A minibinder against a Streptomyces tetracycline repressor-like domain

The target is a tetracycline repressor-like C-terminal domain-containing protein from Streptomyces tubercidicus, possibly just one domain of it. The site combines hydrophobic helical surfaces, bordered by arginines, with a loop carrying a tryptophan.

Target sequence: MAVALHRYAEGIITVSRRWPVDLRQVQDEAASGRLRRLIEQLDAFMTRAVREGAVRPGLPDGWARSLLVHLTHIASHEMPELTPAQGADMVAQSLFTGVAPT

The starting binder has 89 residues and lays its first helix along this site, supported by its second and fourth helices.

Starting sequence: SSDREARYLLGVGLIIAAQVLVKQSLAEAGITDPDLLKKLDDVADAQLAEAKADADSGDIDDEENLTDDEIEAVFDRNPDKYRAVIRSQ

Structure prediction before any mutation:
Amino acid sequence: MAVALHRYAEGIITVSRRWPVDLRQVQDEAASGRLRRLIEQLDAFMTRAVREGAVRPGLPDGWARSLLVHLTHIASHEMPELTPAQGADMVAQSLFTGVAPT
Amino acid sequence: SSDREARYLLGVGLIIAAQVLVKQSLAEAGITDPDLLKKLDDVADAQLAEAKADADSGDIDDEENLTDDEIEAVFDRNPDKYRAVIRSQ
Repeated sequence: MAVALHRYAEGIITVSRRWPVDLRQVQDEAASGRLRRLIEQLDAFMTRAVREGAVRPGLPDGWARSLLVHLTHIASHEMPELTPAQGADMVAQSLFTGVAPT
Repeated sequence: SSDREARYLLGVGLIIAAQVLVKQSLAEAGITDPDLLKKLDDVADAQLAEAKADADSGDIDDEENLTDDEIEAVFDRNPDKYRAVIRSQ
């Protein structure tokens, strides 16, 4: 699970840097429906990630998926000095341990 | 299995993003032809069905990481191909 989560994040960061679209503001009804189904599948994926220990426990429903989406956005567009692999490291680490220094 | 699922979810996200990008480009150009928009939705639905079938069949090598070539193939399939369909109309 941890390797799969990292690969997903790395892939999203790689591609998101090339595409100027923000899926969080999609208004097209057909695309919104497809996106809603993707979000449901990502929630299921993140629930398994928590159960398998790749993501910390104790999060509200949908929180881990929301963090994944927003953290990959940060790595993609707000931290251009990170490579996609380095960005995926930061995303996976933030989900595993949080952002605490210890 | 988890690696195959991650590849599938990435592919689905890219297909949706490419379709959204093409439709936004059409809207900016003032193109509202419903037959063209339906063709684009049919292409997206076909690509999504193909991605699900590939993930379900297990034909993908689960031990391989995504290469730059595989990422480029998804990228080529989605935005530029939709734009090519529009230009051919």

All structures and binding outcomes here are computed predictions, with no measurements behind them. Each step modifies the best design so far, and its changes carry forward only where stated.

Step 1. The binding prediction for S2R, L9K and A18S is a large loss. The variant has no reliably modelled pose, so its contacts are unknown. The likeliest culprit is L9K, which puts a charge where the binder's leucine nestles among target Tyr8, Gln41, Leu42 and Phe45.

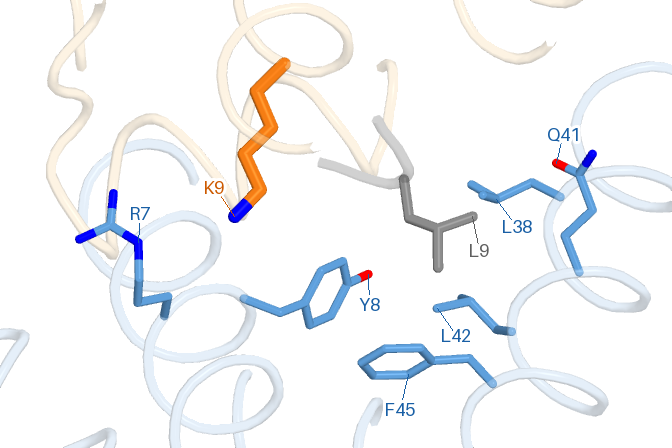
L9K, overlaid on the earlier pose near target Tyr8, Leu42 and Phe45, with the old side chain gray, the new one orange and target residues blue. The close-ups each come from a single predicted structure, whose polar contacts are dashed; the description keeps to bonds found in a majority of the models.

Step 2. Versus the best design so far, I16L is predicted to bind worse. Both side chains reach from the first helix to target Arg34 and Leu38, and binder Tyr8 even gains a hydrogen bond to target Gln41. The contacts don't explain the loss; isoleucine's shape may simply fit better.

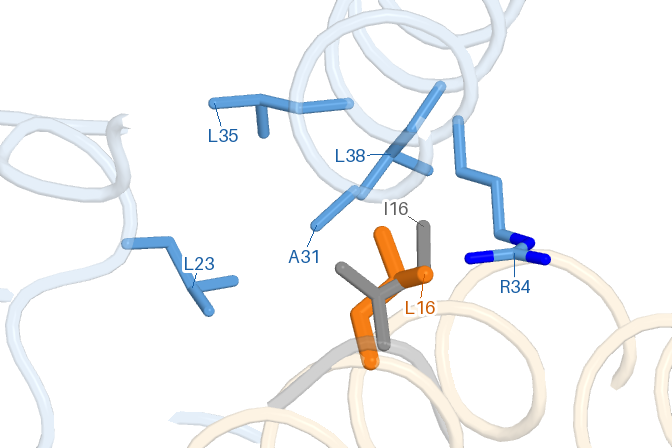
I16L beside target Arg34 and Leu38.

Step 3. If the binder takes on S2W, G13Q and A18V, its engagement will likely be impaired. Binder Trp2 extends beyond target Met1 to Phe45, Arg48 and Glu52, binder Gln13 hydrogen-bonds to target Tyr8, and binder Val18 makes no lasting contact. The added contacts leave the setback unexplained.

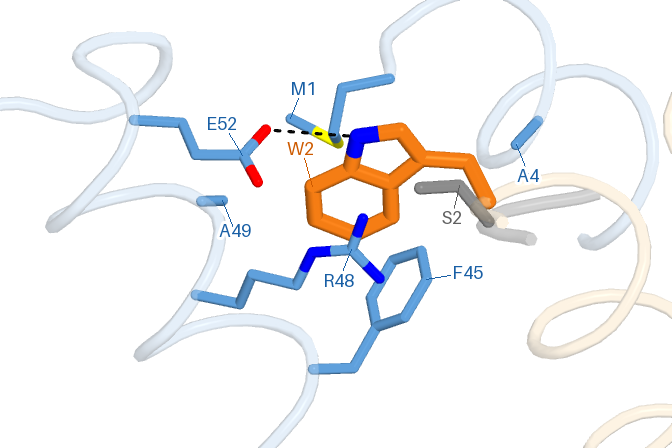
S2W among target Met1, Phe45, Arg48 and Glu52.

Step 4. A44R is estimated to diminish binding sharply, leaving no dependable pose. Binder Ala44, on the second helix, grazes target Arg34, so an arginine here plausibly brings both crowding and charge repulsion.

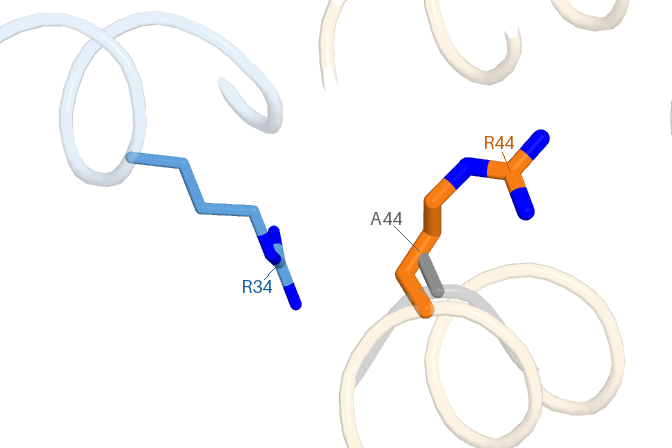
A44R beside target Arg34.

Step 5. For D3E, G13N and E50Q, the prediction is a gain, and all are kept. Where glycine offered little, binder Asn13 hydrogen-bonds to target Tyr8 and rests against Ile12 and Leu38. Binder position 3 trades a salt bridge to target Arg7 for contact with Ala4, while position 50 stays off the interface. Filling the space at 13 may be responsible, but it isn't tested alone.

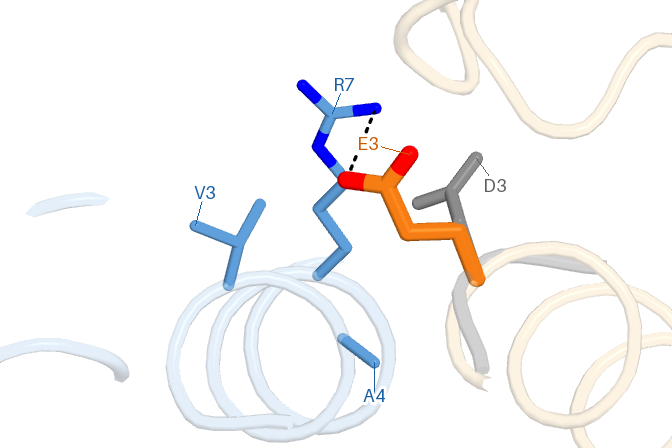
D3E near target Val3, Ala4 and Arg7.

Step 6. Against the best design so far, K52Q with P79L is predicted to bind far better, and both carry forward. Binder Leu79, on the fourth helix, meets target Trp19, which the proline had stopped touching steadily, while binder Gln52 only brushes target Gln41. Covering the indole is an attractive explanation, though binder Ala44 and Asp68 also gain contacts.

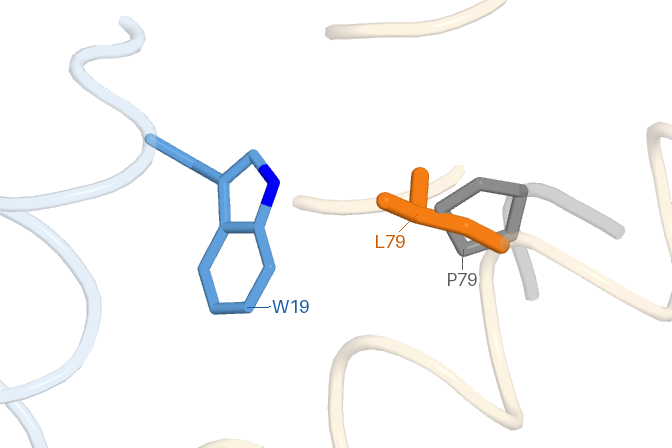
P79L beside target Trp19.

Step 7. With A44V, engagement will likely be preserved, and alanine stays. Either side chain leans on target Arg34, suggesting room for a small nonpolar group where arginine fared badly.

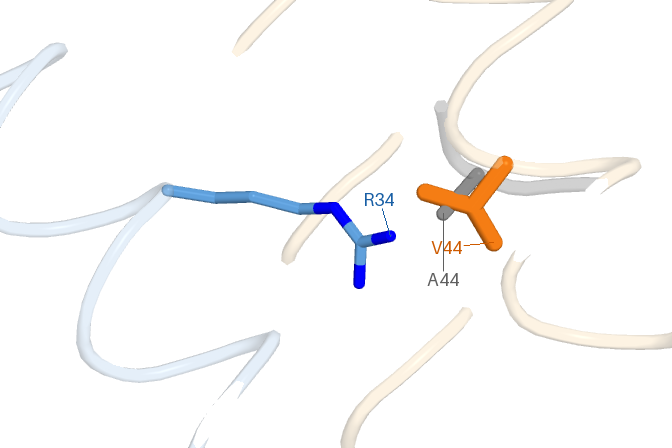
A44V beside target Arg34.

Step 8. N13S and L21F are estimated to leave binding about the same. Binder Ser13 keeps the hydrogen bond to target Tyr8 but gives up Ile12 and Leu38, so that bond may matter more than the packing. Binder Phe21, like the leucine, lies against target Trp19 and Val21.

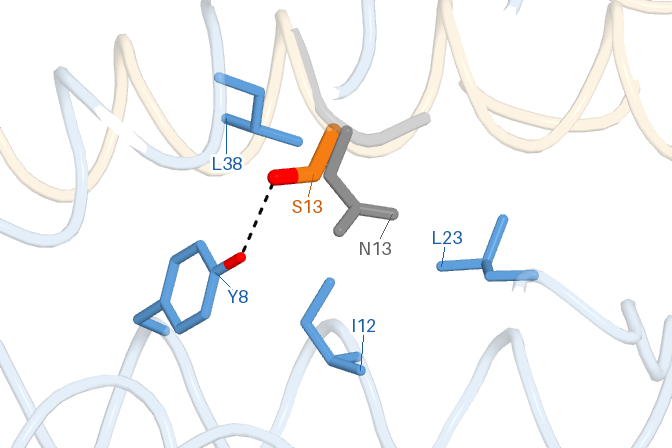
N13S among target Tyr8, Ile12 and Leu38.

Step 9. The computed result for L21P, N65Q and I71L is a loss. Binder Pro21 lets go of target Trp19 and may distort the first helix. In the binder's loop, Gln65 loses the hydrogen bond to target Arg7, while binder position 71 shifts from target Gly11 to Thr14. Any of these could contribute.

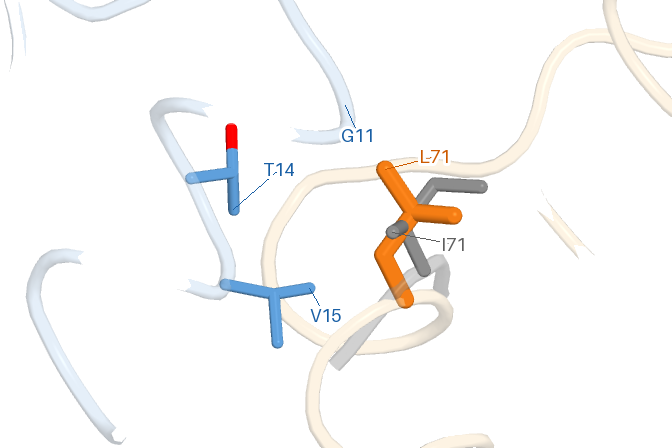
I71L near target Gly11, Thr14 and Val15.

Step 10. Compared with the best design so far, L10S with A17G is expected to bind worse. Binder Leu10 covers target Tyr8, Gly11 and Ile12, whereas serine reaches only Tyr8, probably leaving a hydrophobic gap. Binder position 17 stays marginal, though glycine may loosen its helix.

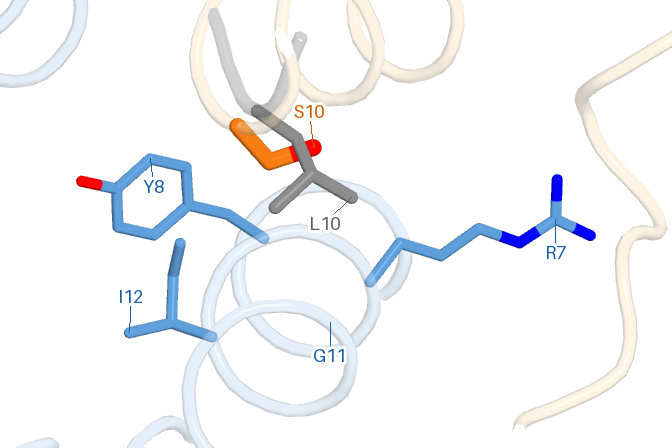
L10S facing target Tyr8, Gly11 and Ile12.

Step 11. Given L10F and K23R, the binder will likely engage less well. Its Phe10 keeps leucine's partners, and its Arg23 keeps the salt bridge to target Asp28. Binder Glu3, Ala44 and Asp68 lose contacts, however, so the larger ring may be nudging the binder out of place.

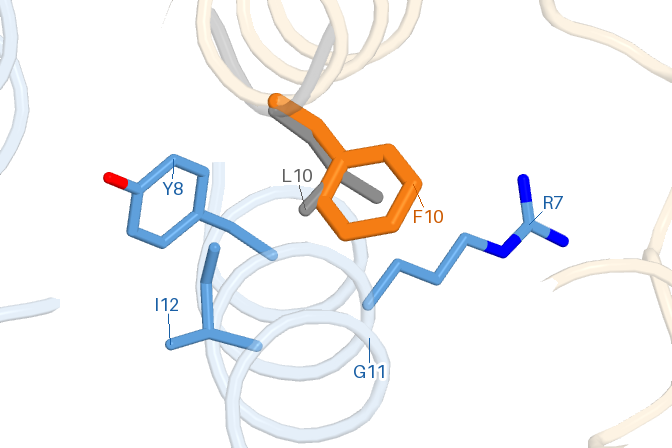
L10F facing target Tyr8, Gly11 and Ile12.

Step 12. I71V makes no appreciable difference to estimated binding. Valine still reaches target Gly11 from the fourth helix, so isoleucine's extra carbon seems dispensable.

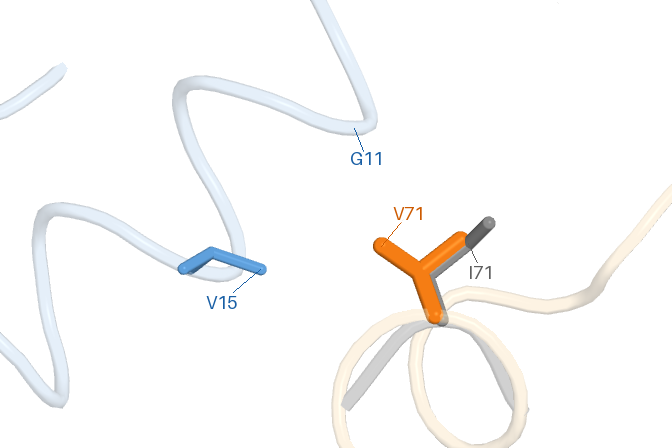
I71V near target Gly11 and Val15.

Step 13. The prediction for E5F, A6V and V20K is a large loss. Binder position 20 abandons hydrophobic contact with target Val21, Leu23 and Val26 for backbone hydrogen bonds and a salt bridge to Glu29, probably a poor exchange. Binder Phe5 also forfeits the salt bridge to target Arg48, and binder Val6 meets target Phe45 while binder Leu9 loses it.

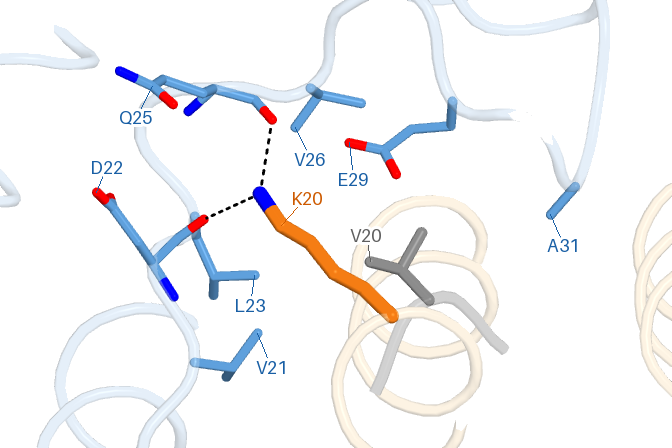
V20K near target Val21, Leu23, Val26 and Glu29.

Step 14. Versus the best design so far, V20A, D68N and E72W are predicted to bind far worse. Binder Ala20 scarcely reaches the hydrophobic loop residues that valine covered. Binder Trp72 still touches target Arg18 but cannot form glutamate's salt bridge, while binder Asn68 retains a hydrogen bond to target Thr14. Lost packing and lost charge pairing are both plausible causes.

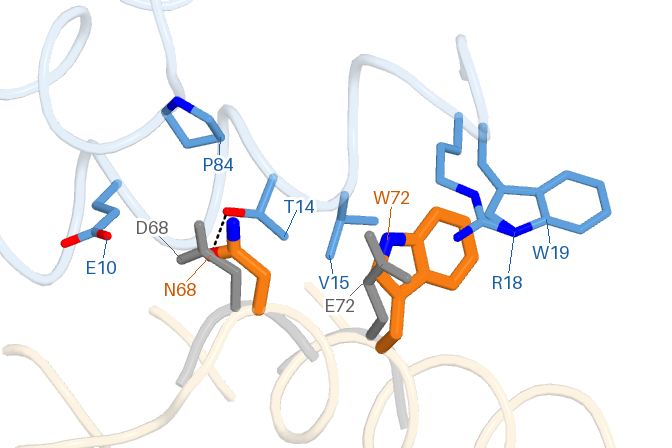
E72W and D68N near target Glu10, Thr14, Arg18 and Trp19.

Step 15. If the binder takes on A17K, Q24K and A46E, engagement will likely hold steady. Its Lys17 fits more closely than alanine against target Val21 and Leu23 and hydrogen-bonds to Ser16, while its Lys24 and Glu46 have no stable partners. Contacts lost elsewhere may offset the additions.

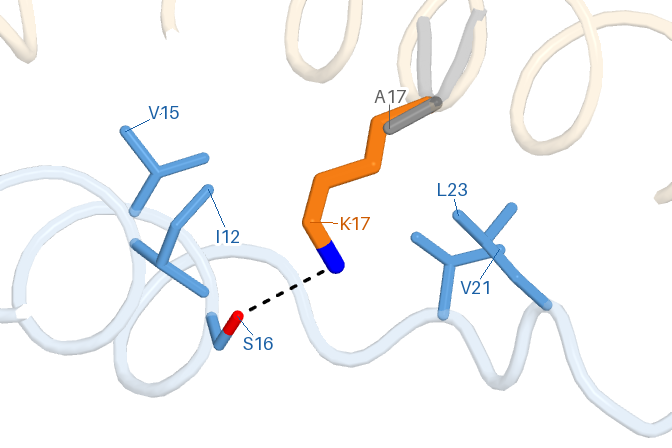
A17K near target Ser16, Val21 and Leu23.

Step 16. S2Y and K23D leave modelled binding essentially unchanged. Binder Tyr2 adds packing around target Phe45 and Arg48 and a hydrogen bond to Glu52, while binder Asp23 turns a salt bridge with target Asp28 into a like-charge pairing. The effects may cancel, or both may be small.

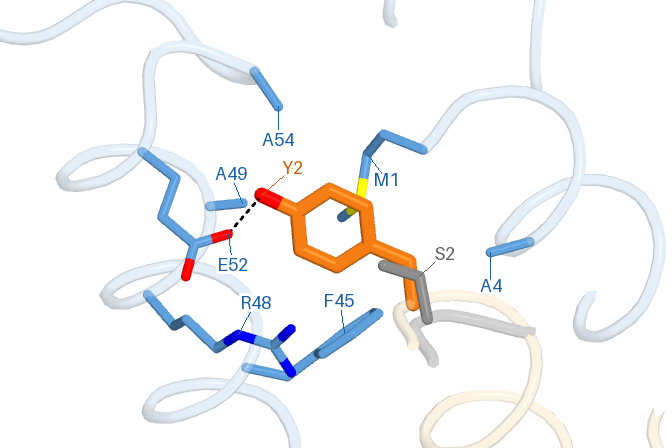
S2Y among target Met1, Phe45, Arg48 and Glu52.

Step 17. For N65D, the prediction is no real change. The binder's loop swaps a hydrogen bond to target Arg7 for a salt bridge, perhaps gaining no more than it pays to strip water from the charges.

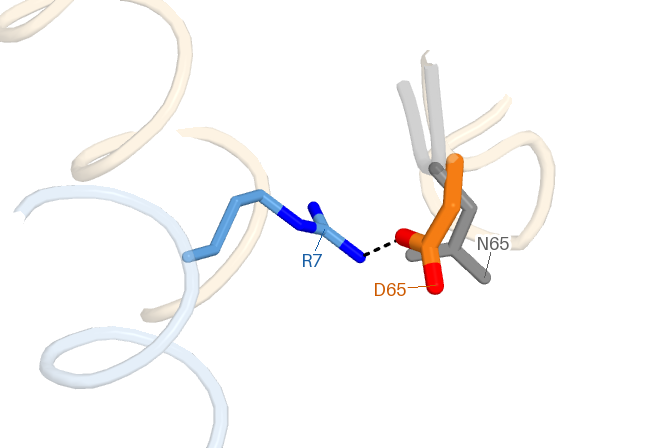
N65D beside target Arg7.

Step 18. Relative to the best design so far, A17P with D76M is expected to bind worse. Binder Met76 touches target Trp19 as aspartate did, and binder Pro17 remains peripheral. Binder Leu9 and Leu10 lose target Leu42 and Tyr8 respectively, consistent with proline disturbing the first helix.

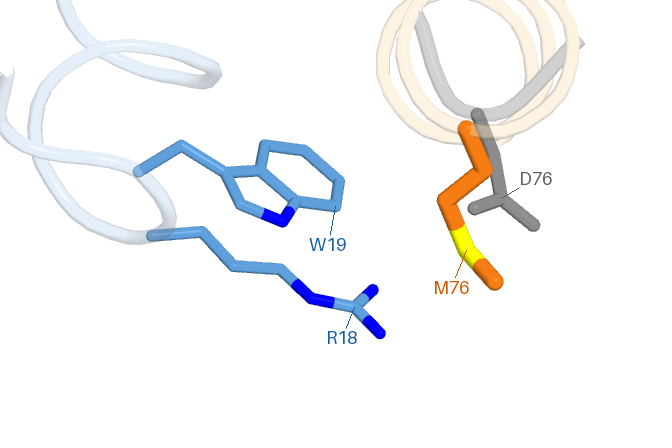
D76M near target Arg18 and Trp19.

Step 19. With E64V, engagement will likely be enhanced, and the change is kept. The glutamate, on the binder's third helix, has no steady partner, and valine only skims target Arg7. So faint a contact doesn't explain the gain.

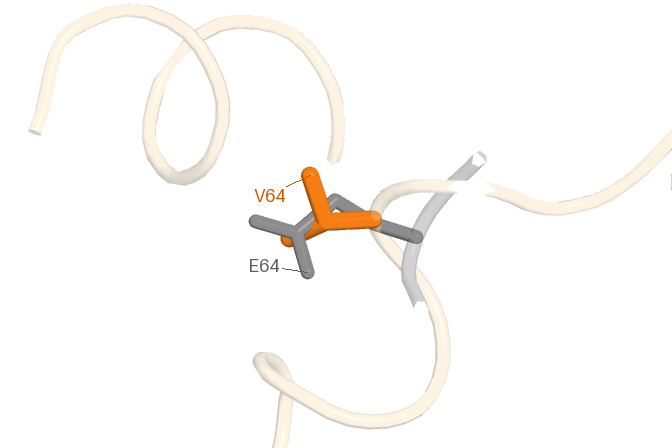
E64V, with no target residue close enough to be drawn.

The best design overall carries D3E, G13N, E50Q, K52Q, E64V and P79L. It is predicted to bind far better than the start, with a confidently modelled interface.

Final sequence: SSEREARYLLGVNLIIAAQVLVKQSLAEAGITDPDLLKKLDDVADAQLAQAQADADSGDIDDEVNLTDDEIEAVFDRNLDKYRAVIRSQ

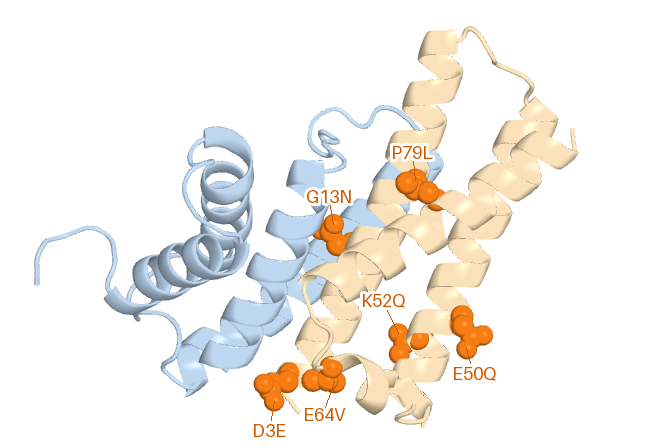
The final complex, with the target pale blue, the binder pale orange and the changed side chains as orange spheres.

The predictions favor a binder whose first helix presents well-fitted aliphatic side chains: Leu9 and Leu10 around target Tyr8, Ile16 against target Arg34 and Leu38, and Val20 on the hydrophobic loop. A small hydrogen-bonding residue, asparagine or serine, suits binder position 13. Leucine at 79 appears to suit target Trp19, and valine beats glutamate at 64 for unclear reasons. Around this core, the favored design pairs binder Glu3, Glu5 and Glu72 with target Arg7, Arg48 and Arg18 respectively, and binder Asp41 and Asp45 with target Arg34.

On the binder, the predictions most directly disfavor arginine at 44, where a small side chain fits, and leucine at 16. With less certainty, because the changes came in groups, they argue against charge at 9 or 20, shrinking 10 or 20, an aromatic ring at 10, removing the acids at 5 or 72, and proline in the first helix. Extra contacts alone, such as those of an aromatic at 2, do not ensure better predicted binding.